User: The target is an MPN domain-containing protein from Sphingobium: MPFQANCELGAVDLYDAQGLLIERITLIGDHHSLAIDLAHLVPRLLACPCRTVILHHSHPSGRAEPSEADIAATRAVAGLLRLFGMQLHDHVIVGAQARFSFRGEGLI
The starting antibody Fv, numbered sequentially along each chain, is: VH: QVQLVESGGGLIQPGGSLRLSCAVSGFTVSYYDMTWVRQAPGKGLEWVSVILLFGETYYADSVVGRFTISRDNSKNTLYLQMNSLRAEDTAVYYCASDSPFPGSFGGLAYWGQGTLVTVSS VL: DIQMTQSPSTLSASVGDRVTITCRASQSISNYLAWYQQKPGKAPKLLIYDASSLQSGVPSRFSGSGSGTEFTLTISSLQPDDFATYYCQQYLSPNSLTFGQGTKVDIK

Here is the predicted structure of the unmutated complex.
């Protein structure tokens, strides 16, 4: 079961093999579950010639630190993308006071 | 590719208003954080304002309440509305952005060539 | 606000010298730091992002190191094209994207 993400807004950026942004999928709603968002993402992945993905999220409280559930979900998304021959380049969380890069912090 | 072109600078009296534009090509202006940075003659770089990809805006204390950052997606253009101008606002104003490609998150990878704003009596 | 202090303010060096510029943050900024080069009359150019990652197209003689509060830009063998002013910038907090005061590198 997915945990409730503490994200207010989210986006999934899809890049081609040359690193050009092909599509941004906006994640709208009060609170996002990363696993539910991923389930809606899969059909678009199958339709897209993309190779690289960046996840973006914002936190309602301005807090940028991921929960253990956020880390686990991010790693699950990274694993799934590898099965499709793709890469999760980063997951970036932005709050008013700080930002957090999963790749920059060594978590992926 | 990517090009940022500022315009709208000029000479203005204190208390006046001016709107700067930054025409963006090579990426969609609303997809990335867009930043204004200024440099007074002979001085260092000073951050002025940012509009985040989700639309949140932030300002340096020196300009808050007087300056407004905005973007127009139909024209792919970033704006800085500057009101109640003061002599200390005299500077070259640059627009800048993160990379539209994976890599330089947070770093300002693309810059315009700047537009000069001079505020004097 | 997070204050960024560079040292030295000015340095003189010869072609071939190893040049080191430091940047100190008033609080931890993790690795959310960029280095820029600026020549008179020109826009700044990004050299290093995330403290140590080399921007595309930047010569490998440039390197960055550090995390937390102490950061270093190194030019391993100074070239004629490297005489310029260098700035650090922190981007941990999106509401205060402060620059260091700059370091001018002059020919000896």
């Amino acid at each position: 079961m997915p945990f409730q993400a503490n994200c207010e807004l989210g986006a999934v950026d899809l890049y081609d093999a040359q690193g050009l942004l092909i599509e941004r999928i906006t994640l709208i709603g009060d609170h996002h579950s990363l696993a539910i968002d991923l389930a809606h993402l899969v059909p678009r992945l199958l339709a897209c010639p993309c190779r690289t993905v960046i996840l973006h999220h914002s936190h309602p409280s301005g807090r940028a630190e991921p929960s253990e559930a956020d880390i686990a979900a991010t790693r699950a998304v990274a694993g799934l993308l590898r099965l499709f021959g793709m890469q999760l380049h980063d997951h970036v969380i932005v709050g008013a006071q700080a930002r957090f890069s999963f790749r920059g912090e060594g978590l992926i | 590719q990517v090009q940022l072109v500022e315009s709208g600078g000029g000479l203005i009296q204190p208390g006046g208003s001016l709107r700067l534009s930054c025409a963006v090509s090579g990426f969609t202006v609303s997809y990335y954080d867009m930043t204004w940075v200024r440099q007074a003659p002979g001085k260092g770089l000073e951050w002025v304002s940012v509009i985040l990809l989700f639309g949140e805006t932030y300002y340096a204390d020196s300009v808050v309440g007087r300056f407004t950052i905005s973007r127009d997606n139909s024209k792919n253009t970033l704006y800085l509305q500057m009101n109640s101008l003061r002599a200390e606002d005299t500077a070259v104003y640059y627009c800048a952005s993160d990379s539209p490609f994976p890599g330089s998150f947070g770093g300002l990878a693309y810059w315009g060539q700047g537009t000069l704003v001079t505020v004097s009596s | 606000d997070i204050q960024m202090t560079q040292s030295p303010s000015t340095l003189s060096a010869s072609v071939g010298d190893r040049v080191t510029i430091t940047c100190r943050a008033s609080q931890s900024i993790s690795n959310y730091l960029a280095w820029y080069q600026q020549k008179p009359g020109k826009a700044p150019k990004l050299l290093i992002y995330d403290a140590s990652s080399l921007q595309s197209g930047v010569p490998s003689r440039f390197s960055g190191s550090g995390s937390g509060t102490e950061f270093t830009l190194t030019i391993s063998s100074l070239q004629p094209d490297d005489f310029a002013t260098y700035y650090c910038q922190q981007y941990l907090s999106p509401n205060s994207l402060t620059f260091g005061q700059g370091t001018k590198v002059d020919i000896k």

Model: Every structure and change in binding described here is predicted, not measured.

User: Is VH Y31S/P100I expected to increase affinity?

Model: No, a large decrease is expected. VH Tyr31 rests against target Leu21 and Arg24, its backbone hydrogen-bonding to Arg24, while VH Pro100 grazes target Tyr15. The variant cannot be placed reliably. Losing either the aromatic ring or proline's rigidity could be responsible.

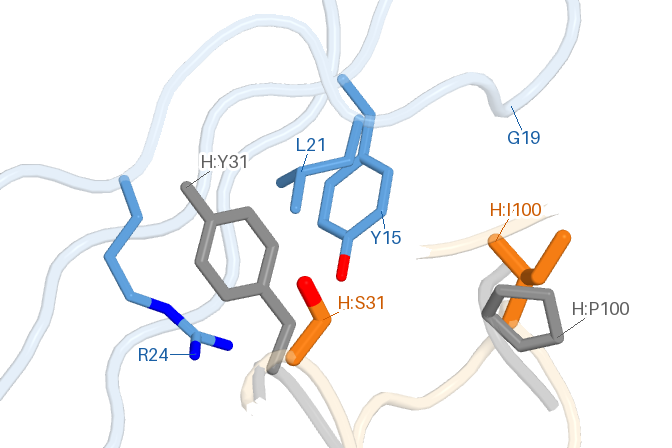
VH Y31S/P100I with target Tyr15, Gly19, Leu21 and Arg24; old side chains are gray, new ones orange and target residues blue. Throughout, dashed lines are the polar contacts of just the one model drawn; the text counts only contacts that most of the models share.

User: Tell me whether VH Y58N with VL S30T improves affinity.

Model: No, predicted affinity drops sharply, and no dependable binding mode emerges. In the starting design, VH Tyr58 lies against target Ala96 and VL Ser30 hydrogen-bonds to target Glu105. Threonine keeps a hydroxyl, so the missing ring is the likelier suspect, though neither mutation is isolated.

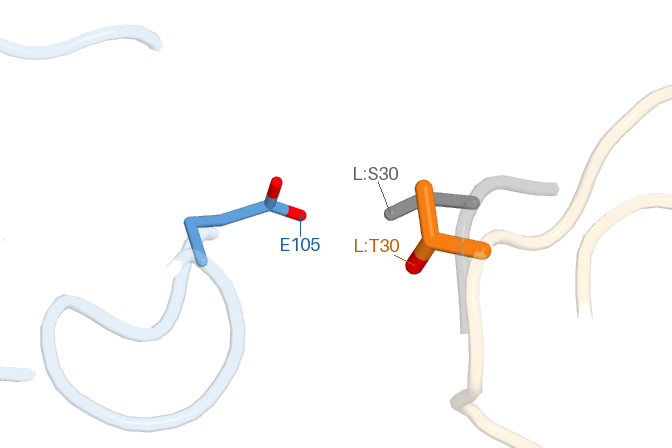
VL S30T with target Glu105.

User: Does VH F105Q with VL Y32L show enhanced affinity over the current lead?

Model: No, modelled affinity is diminished. VH Phe105 packs against target Val92 and Arg99, whereas glutamine only brushes Ile54, His56 and Arg99. VL Leu32 still meets target Arg99 but loses tyrosine's hydrogen bonds to Glu105 and the Ser101 backbone. Both losses plausibly contribute.

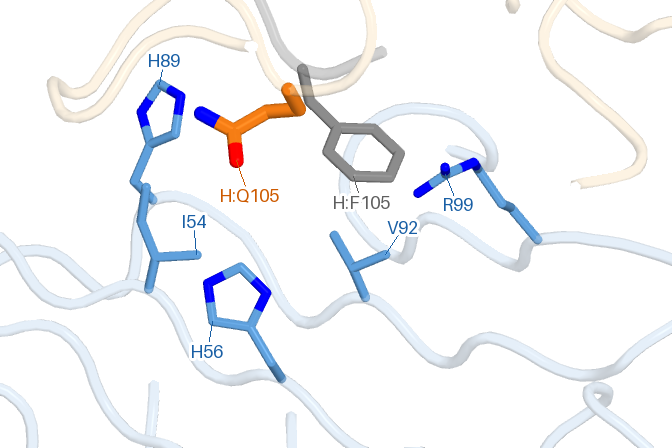
VH F105Q with target Ile54, His56, His89, Val92 and Arg99.

User: Will the target be bound less tightly after VH Y31W/P102T?

Model: Yes, far less tightly in the prediction. VH Tyr31 normally contacts target Leu21 and Arg24, and VH Pro102 nestles against target Tyr15, Gly19 and His89. The variant has no trustworthy placement, so crowding by tryptophan or a loosened CDR-H3 are only guesses.

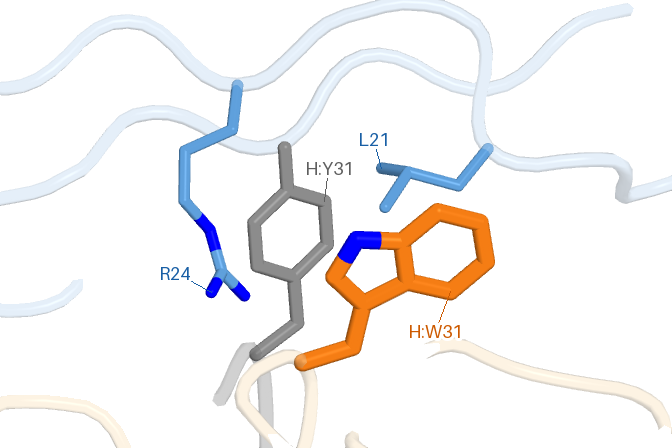
VH Y31W with target Leu21 and Arg24.

User: What would you anticipate from VH G103E with VL D50S?

Model: A predicted improvement, making this the current lead. VH Gly103 skims target His89 and Arg103, and VL Asp50 forms a salt bridge with that arginine. Neither replacement holds a steady contact, but the VH Pro102 backbone gains a hydrogen bond to target His89. Replacing flexible glycine may settle CDR-H3, although the mutated residues' own contacts do not explain the gain.

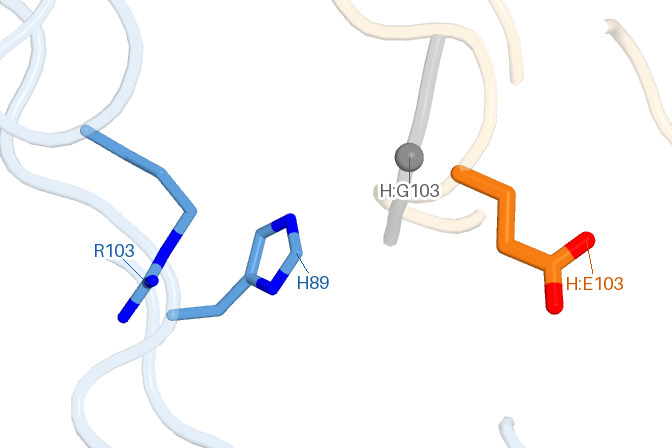
VH G103E with target His89 and Arg103.

User: Is VL Y91G/S93F expected to raise the new lead's affinity?

Model: No, a steep fall is expected, with no reliable complex. In the lead, the VL Tyr91 backbone hydrogen-bonds to target Arg99, and VL Ser93 to the backbone of target Gln97. Glycine may slacken CDR-L3, and phenylalanine lacks serine's hydroxyl.

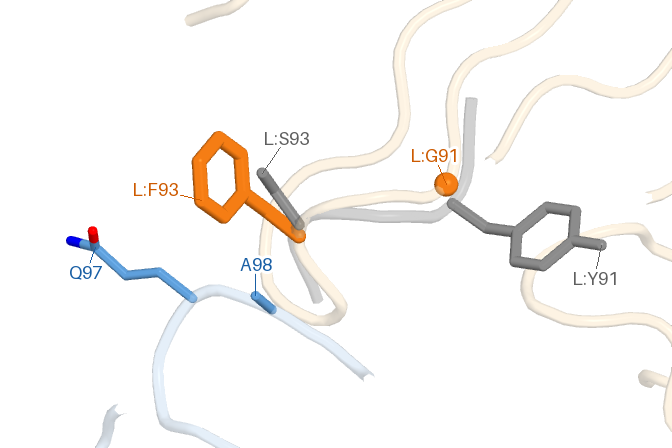
VL Y91G/S93F with target Gln97 and Ala98.

User: Can you say whether VH Y32I/F101L improves affinity?

Model: Predicted affinity is about steady, so the lead stays. VH Ile32 gives up tyrosine's hydrogen bond to target Tyr15. VH Phe101 leans on target Gly19, while leucine only grazes Gly19 and Tyr15. Neither ring appears essential.

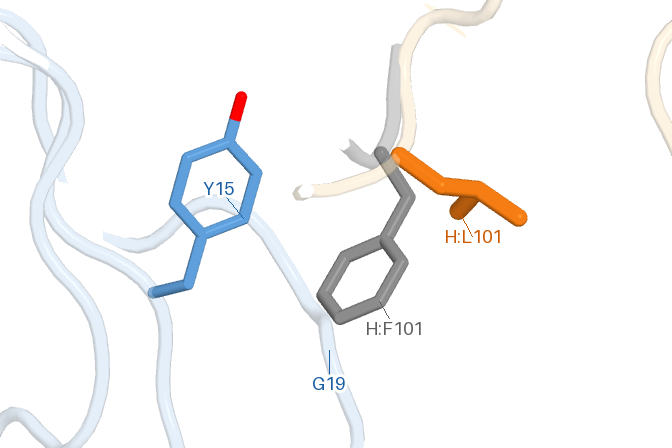
VH F101L with target Tyr15 and Gly19.

User: Does VH Y32Q/Y58A enhance affinity over the current lead?

Model: No, computed affinity is greatly diminished, and the binding mode is uncertain. In the lead, VH Tyr32 hydrogen-bonds to target Tyr15 and VH Tyr58 lightly touches target Ala96. Since position 32 tolerates isoleucine, suspicion again falls on losing Tyr58, though so light a contact hardly explains the drop.

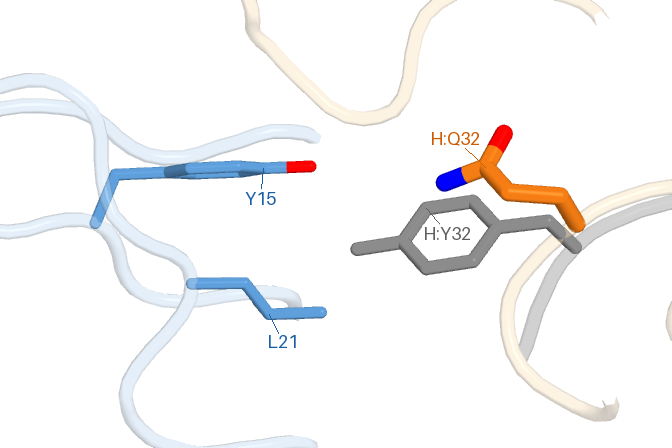
VH Y32Q with target Tyr15 and Leu21.

User: Will the target be held less tightly after VH L53A with VL Y91F?

Model: Yes, less tightly, as modelled. VH Leu53 sits against target His56, whereas the shorter alanine only brushes Arg24. VL Phe91 preserves the backbone hydrogen bond to target Arg99, and VH Phe105 gains packing there. Lost hydrophobic reach at VH 53 seems the likelier cause.

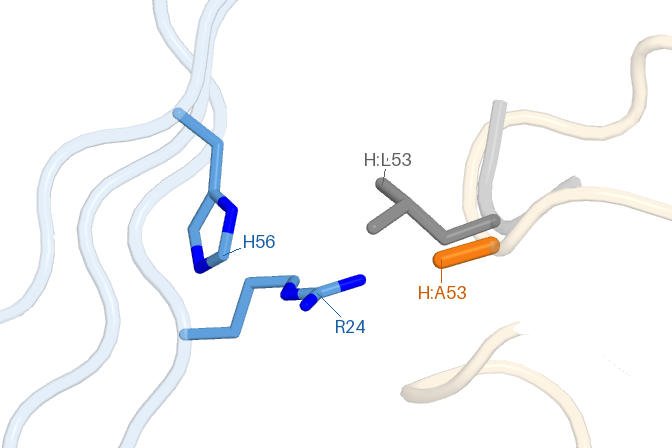
VH L53A with target Arg24 and His56.

User: What outcome would you anticipate for VH Y32S/F105R?

Model: An improvement in predicted binding, and both mutations join the current lead. VH Ser32 drops the hydrogen bond to target Tyr15, and VH Arg105 lies against target Ile54, where phenylalanine meets Val92. Arginine's long aliphatic stem may suit that hydrophobic surface.

Elsewhere, VH Pro102 takes over from VH Phe101 against target Gly19, and VL Asn95 adds packing and a backbone-to-backbone hydrogen bond with target Ala96. The benefit may come from this wider resettling.

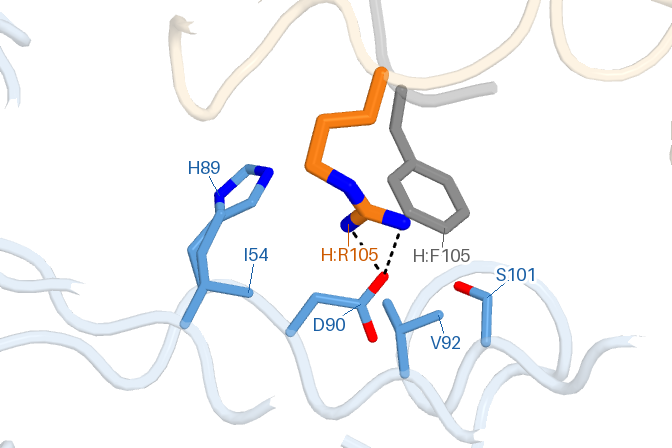
VH F105R with target Ile54, His89, Asp90, Val92 and Ser101.

User: Is VL L92F/S93L expected to increase affinity?

Model: No, a decrease is expected. VL Phe92 keeps leucine's contacts with target Ala98 and Arg99, but VL Leu93 trades serine's hydrogen bond to the target Gln97 backbone for packing. Target Ala96 also loses its hydrogen bonds with VL Asn95 and its packing with VH Tyr58. Extra hydrophobic bulk apparently cannot replace this polar network.

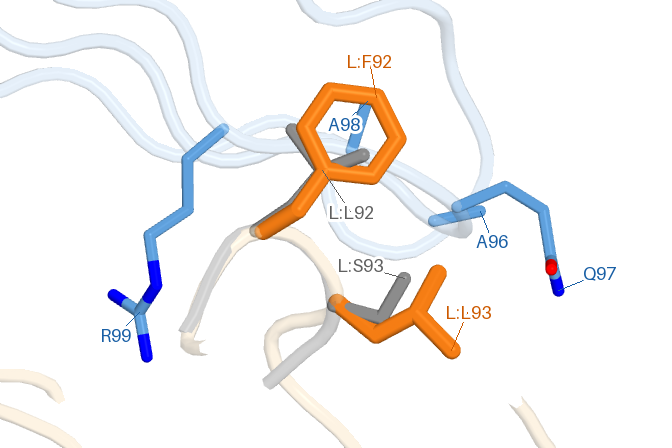
VL L92F/S93L with target Ala96, Gln97, Ala98 and Arg99.

User: Tell me whether VH G106F with VL N95D improves affinity.

Model: No, predicted affinity drops heavily. VH Phe106 reaches target Ser101, where glycine has no steady contact, but VL Asp95 loses all of asparagine's hold on target Ala96. Unlike the amide, a carboxylate cannot donate a hydrogen bond to a backbone carbonyl, which may matter here. VH Glu56 also lets go of target Ser58 and Pro60, and VH Tyr58 of Ala96.

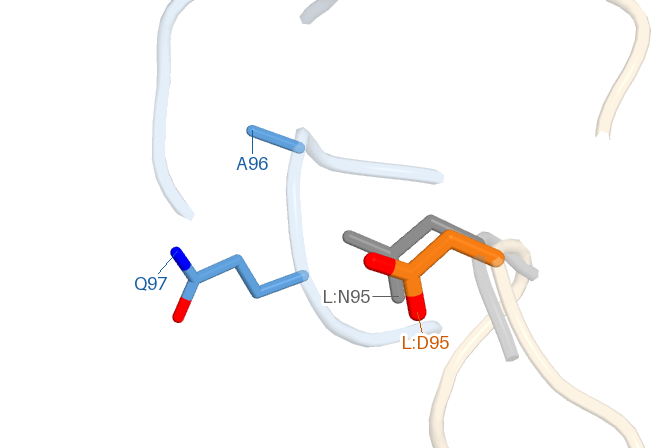
VL N95D with target Ala96 and Gln97.

User: Does VH L53V/E103Y show enhanced affinity?

Model: No, it is predicted to be much diminished, with no convincing placement. In the lead, VH Leu53 contacts target Arg24 and His56, while VH Glu103 just reaches target His89. Valine may be too short, or tyrosine too bulky.

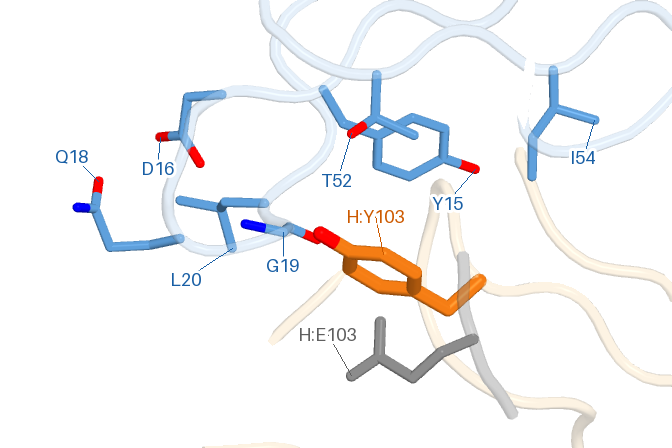
VH E103Y, overlaid on the earlier design's pose, with target residues including Tyr15, Gly19, Thr52 and Ile54.

User: Will binding be weaker after VH E103G with VL L92Q?

Model: Yes, much weaker by prediction. VL Gln92 retains leucine's contacts with target Ala98 and Arg99. VH Gly103 makes a backbone hydrogen bond to target His89, which glutamate only grazes, but VH Pro102 loses its own bond there and its packing against target Gly19. This fits the idea that glutamate helps position CDR-H3, though a cost from glutamine remains possible.

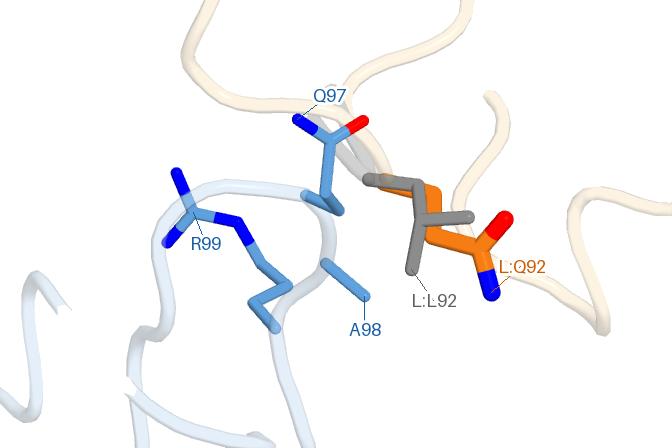
VL L92Q with target Gln97, Ala98 and Arg99.

User: What would you anticipate from VH Y31R/R105K?

Model: A large predicted decline, with the antibody sitting differently. VH Arg31 packs and hydrogen-bonds at target Gly19, abandoning tyrosine's partners Leu21 and Arg24. VH Lys105 loses arginine's contact with target Ile54. Positive charge alone may not suffice there, but the shifted pose blurs the cause.

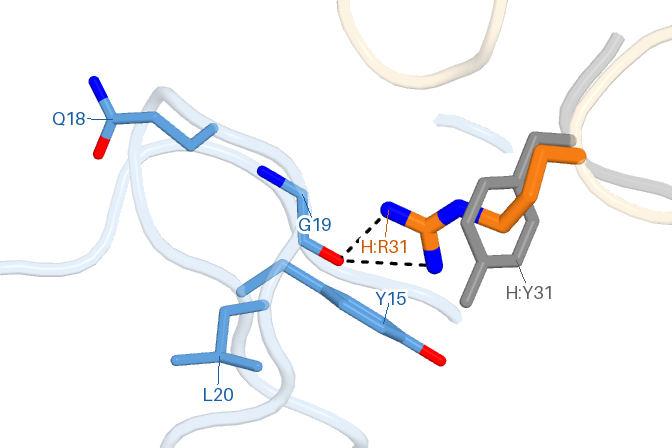
VH Y31R, with the old binder overlaid on the new pose, beside target Tyr15, Gln18, Gly19 and Leu20.

User: Is VH P102A with VL P94T expected to increase affinity?

Model: No, a decrease is expected. VH Ala102 keeps target Tyr15 and Thr52 but loses Gly19 and His89. VL Pro94 rests on target Gly95 and Ala98, whereas threonine packs more widely and hydrogen-bonds to the backbone from Gly95 to Gln97. However, VL Ser93 and Asn95 give up hydrogen bonding to that stretch, in part for Asn95, and VH Tyr58 leaves target Ala96. The new contacts seem not to repay these losses.

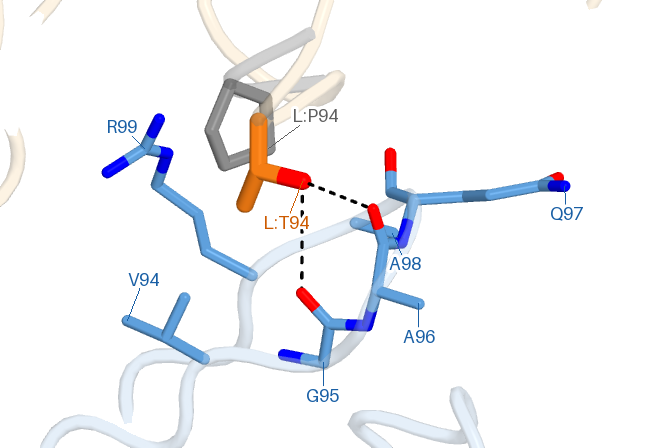
VL P94T with target Val94 through Arg99.

User: Can you say whether VH Y31F/F101L improves affinity?

Model: Computed affinity drops. VH Phe31 keeps tyrosine's contacts with target Leu21 and Arg24 and adds packing on the latter, while VH Leu101, like phenylalanine, skims target Tyr15 and Gly19. VH Pro102 loses its packing on Gly19, but other contacts appear, so the contacts do not clearly explain this round.

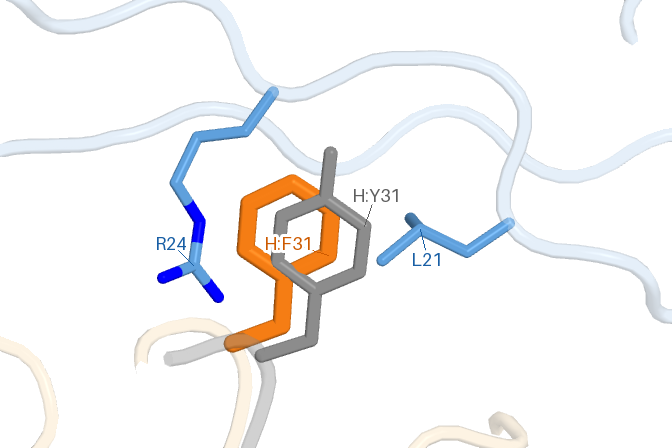
VH Y31F with target Leu21 and Arg24.

User: Which design is best overall?

Model: The one carrying VH Y32S/G103E/F105R and VL D50S, predicted to bind far better than the start: VH: QVQLVESGGGLIQPGGSLRLSCAVSGFTVSYSDMTWVRQAPGKGLEWVSVILLFGETYYADSVVGRFTISRDNSKNTLYLQMNSLRAEDTAVYYCASDSPFPESRGGLAYWGQGTLVTVSS VL: DIQMTQSPSTLSASVGDRVTITCRASQSISNYLAWYQQKPGKAPKLLIYSASSLQSGVPSRFSGSGSGTEFTLTISSLQPDDFATYYCQQYLSPNSLTFGQGTKVDIK

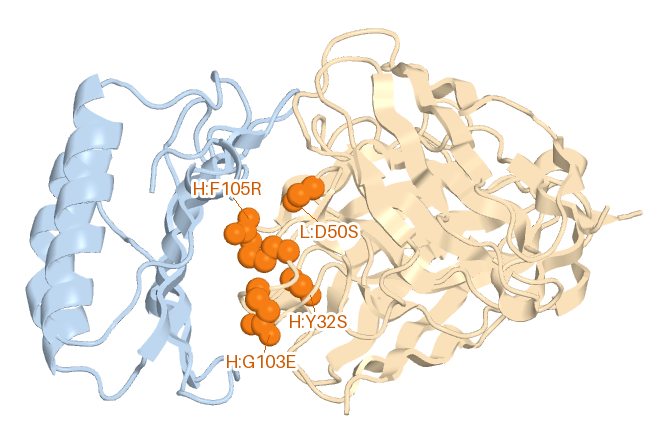
The final complex, with the target pale blue, the binder pale orange and side chains that differ from the start as orange spheres.

User: What does this target want from a binder?

Model: Mutations come in pairs here, so individual preferences are inferred. The predictions favor a CDR-L3 that hydrogen-bonds along target Ala96 to Arg99, using the backbones of VL Tyr91 and Leu92 and small, neutral polar side chains at Ser93 and Asn95, with Pro94 between them. VL Tyr32 supplies a ring against target Arg99 and hydrogen bonds to Ser101 and Glu105. VH Asp33, paired with target Arg99, and VH Phe54, covering target Leu9 to Ala11, also carry the interface but are never varied.

In VH, the predictions favor tyrosines at 31 and 58, leucine at 53 against target His56, and a CDR-H3 with Pro102 against target His89, glutamate at 103 and arginine at 105 against target Ile54. VH Tyr32 and the VL Asp50 salt bridge appear dispensable. The predictions disfavor replacing VH Tyr31 or Pro102, shortening VH 53 or 58, placing a bulky hydrophobe at VL 93 or an acid at VL 95, and adding contacts at the expense of existing backbone hydrogen bonds.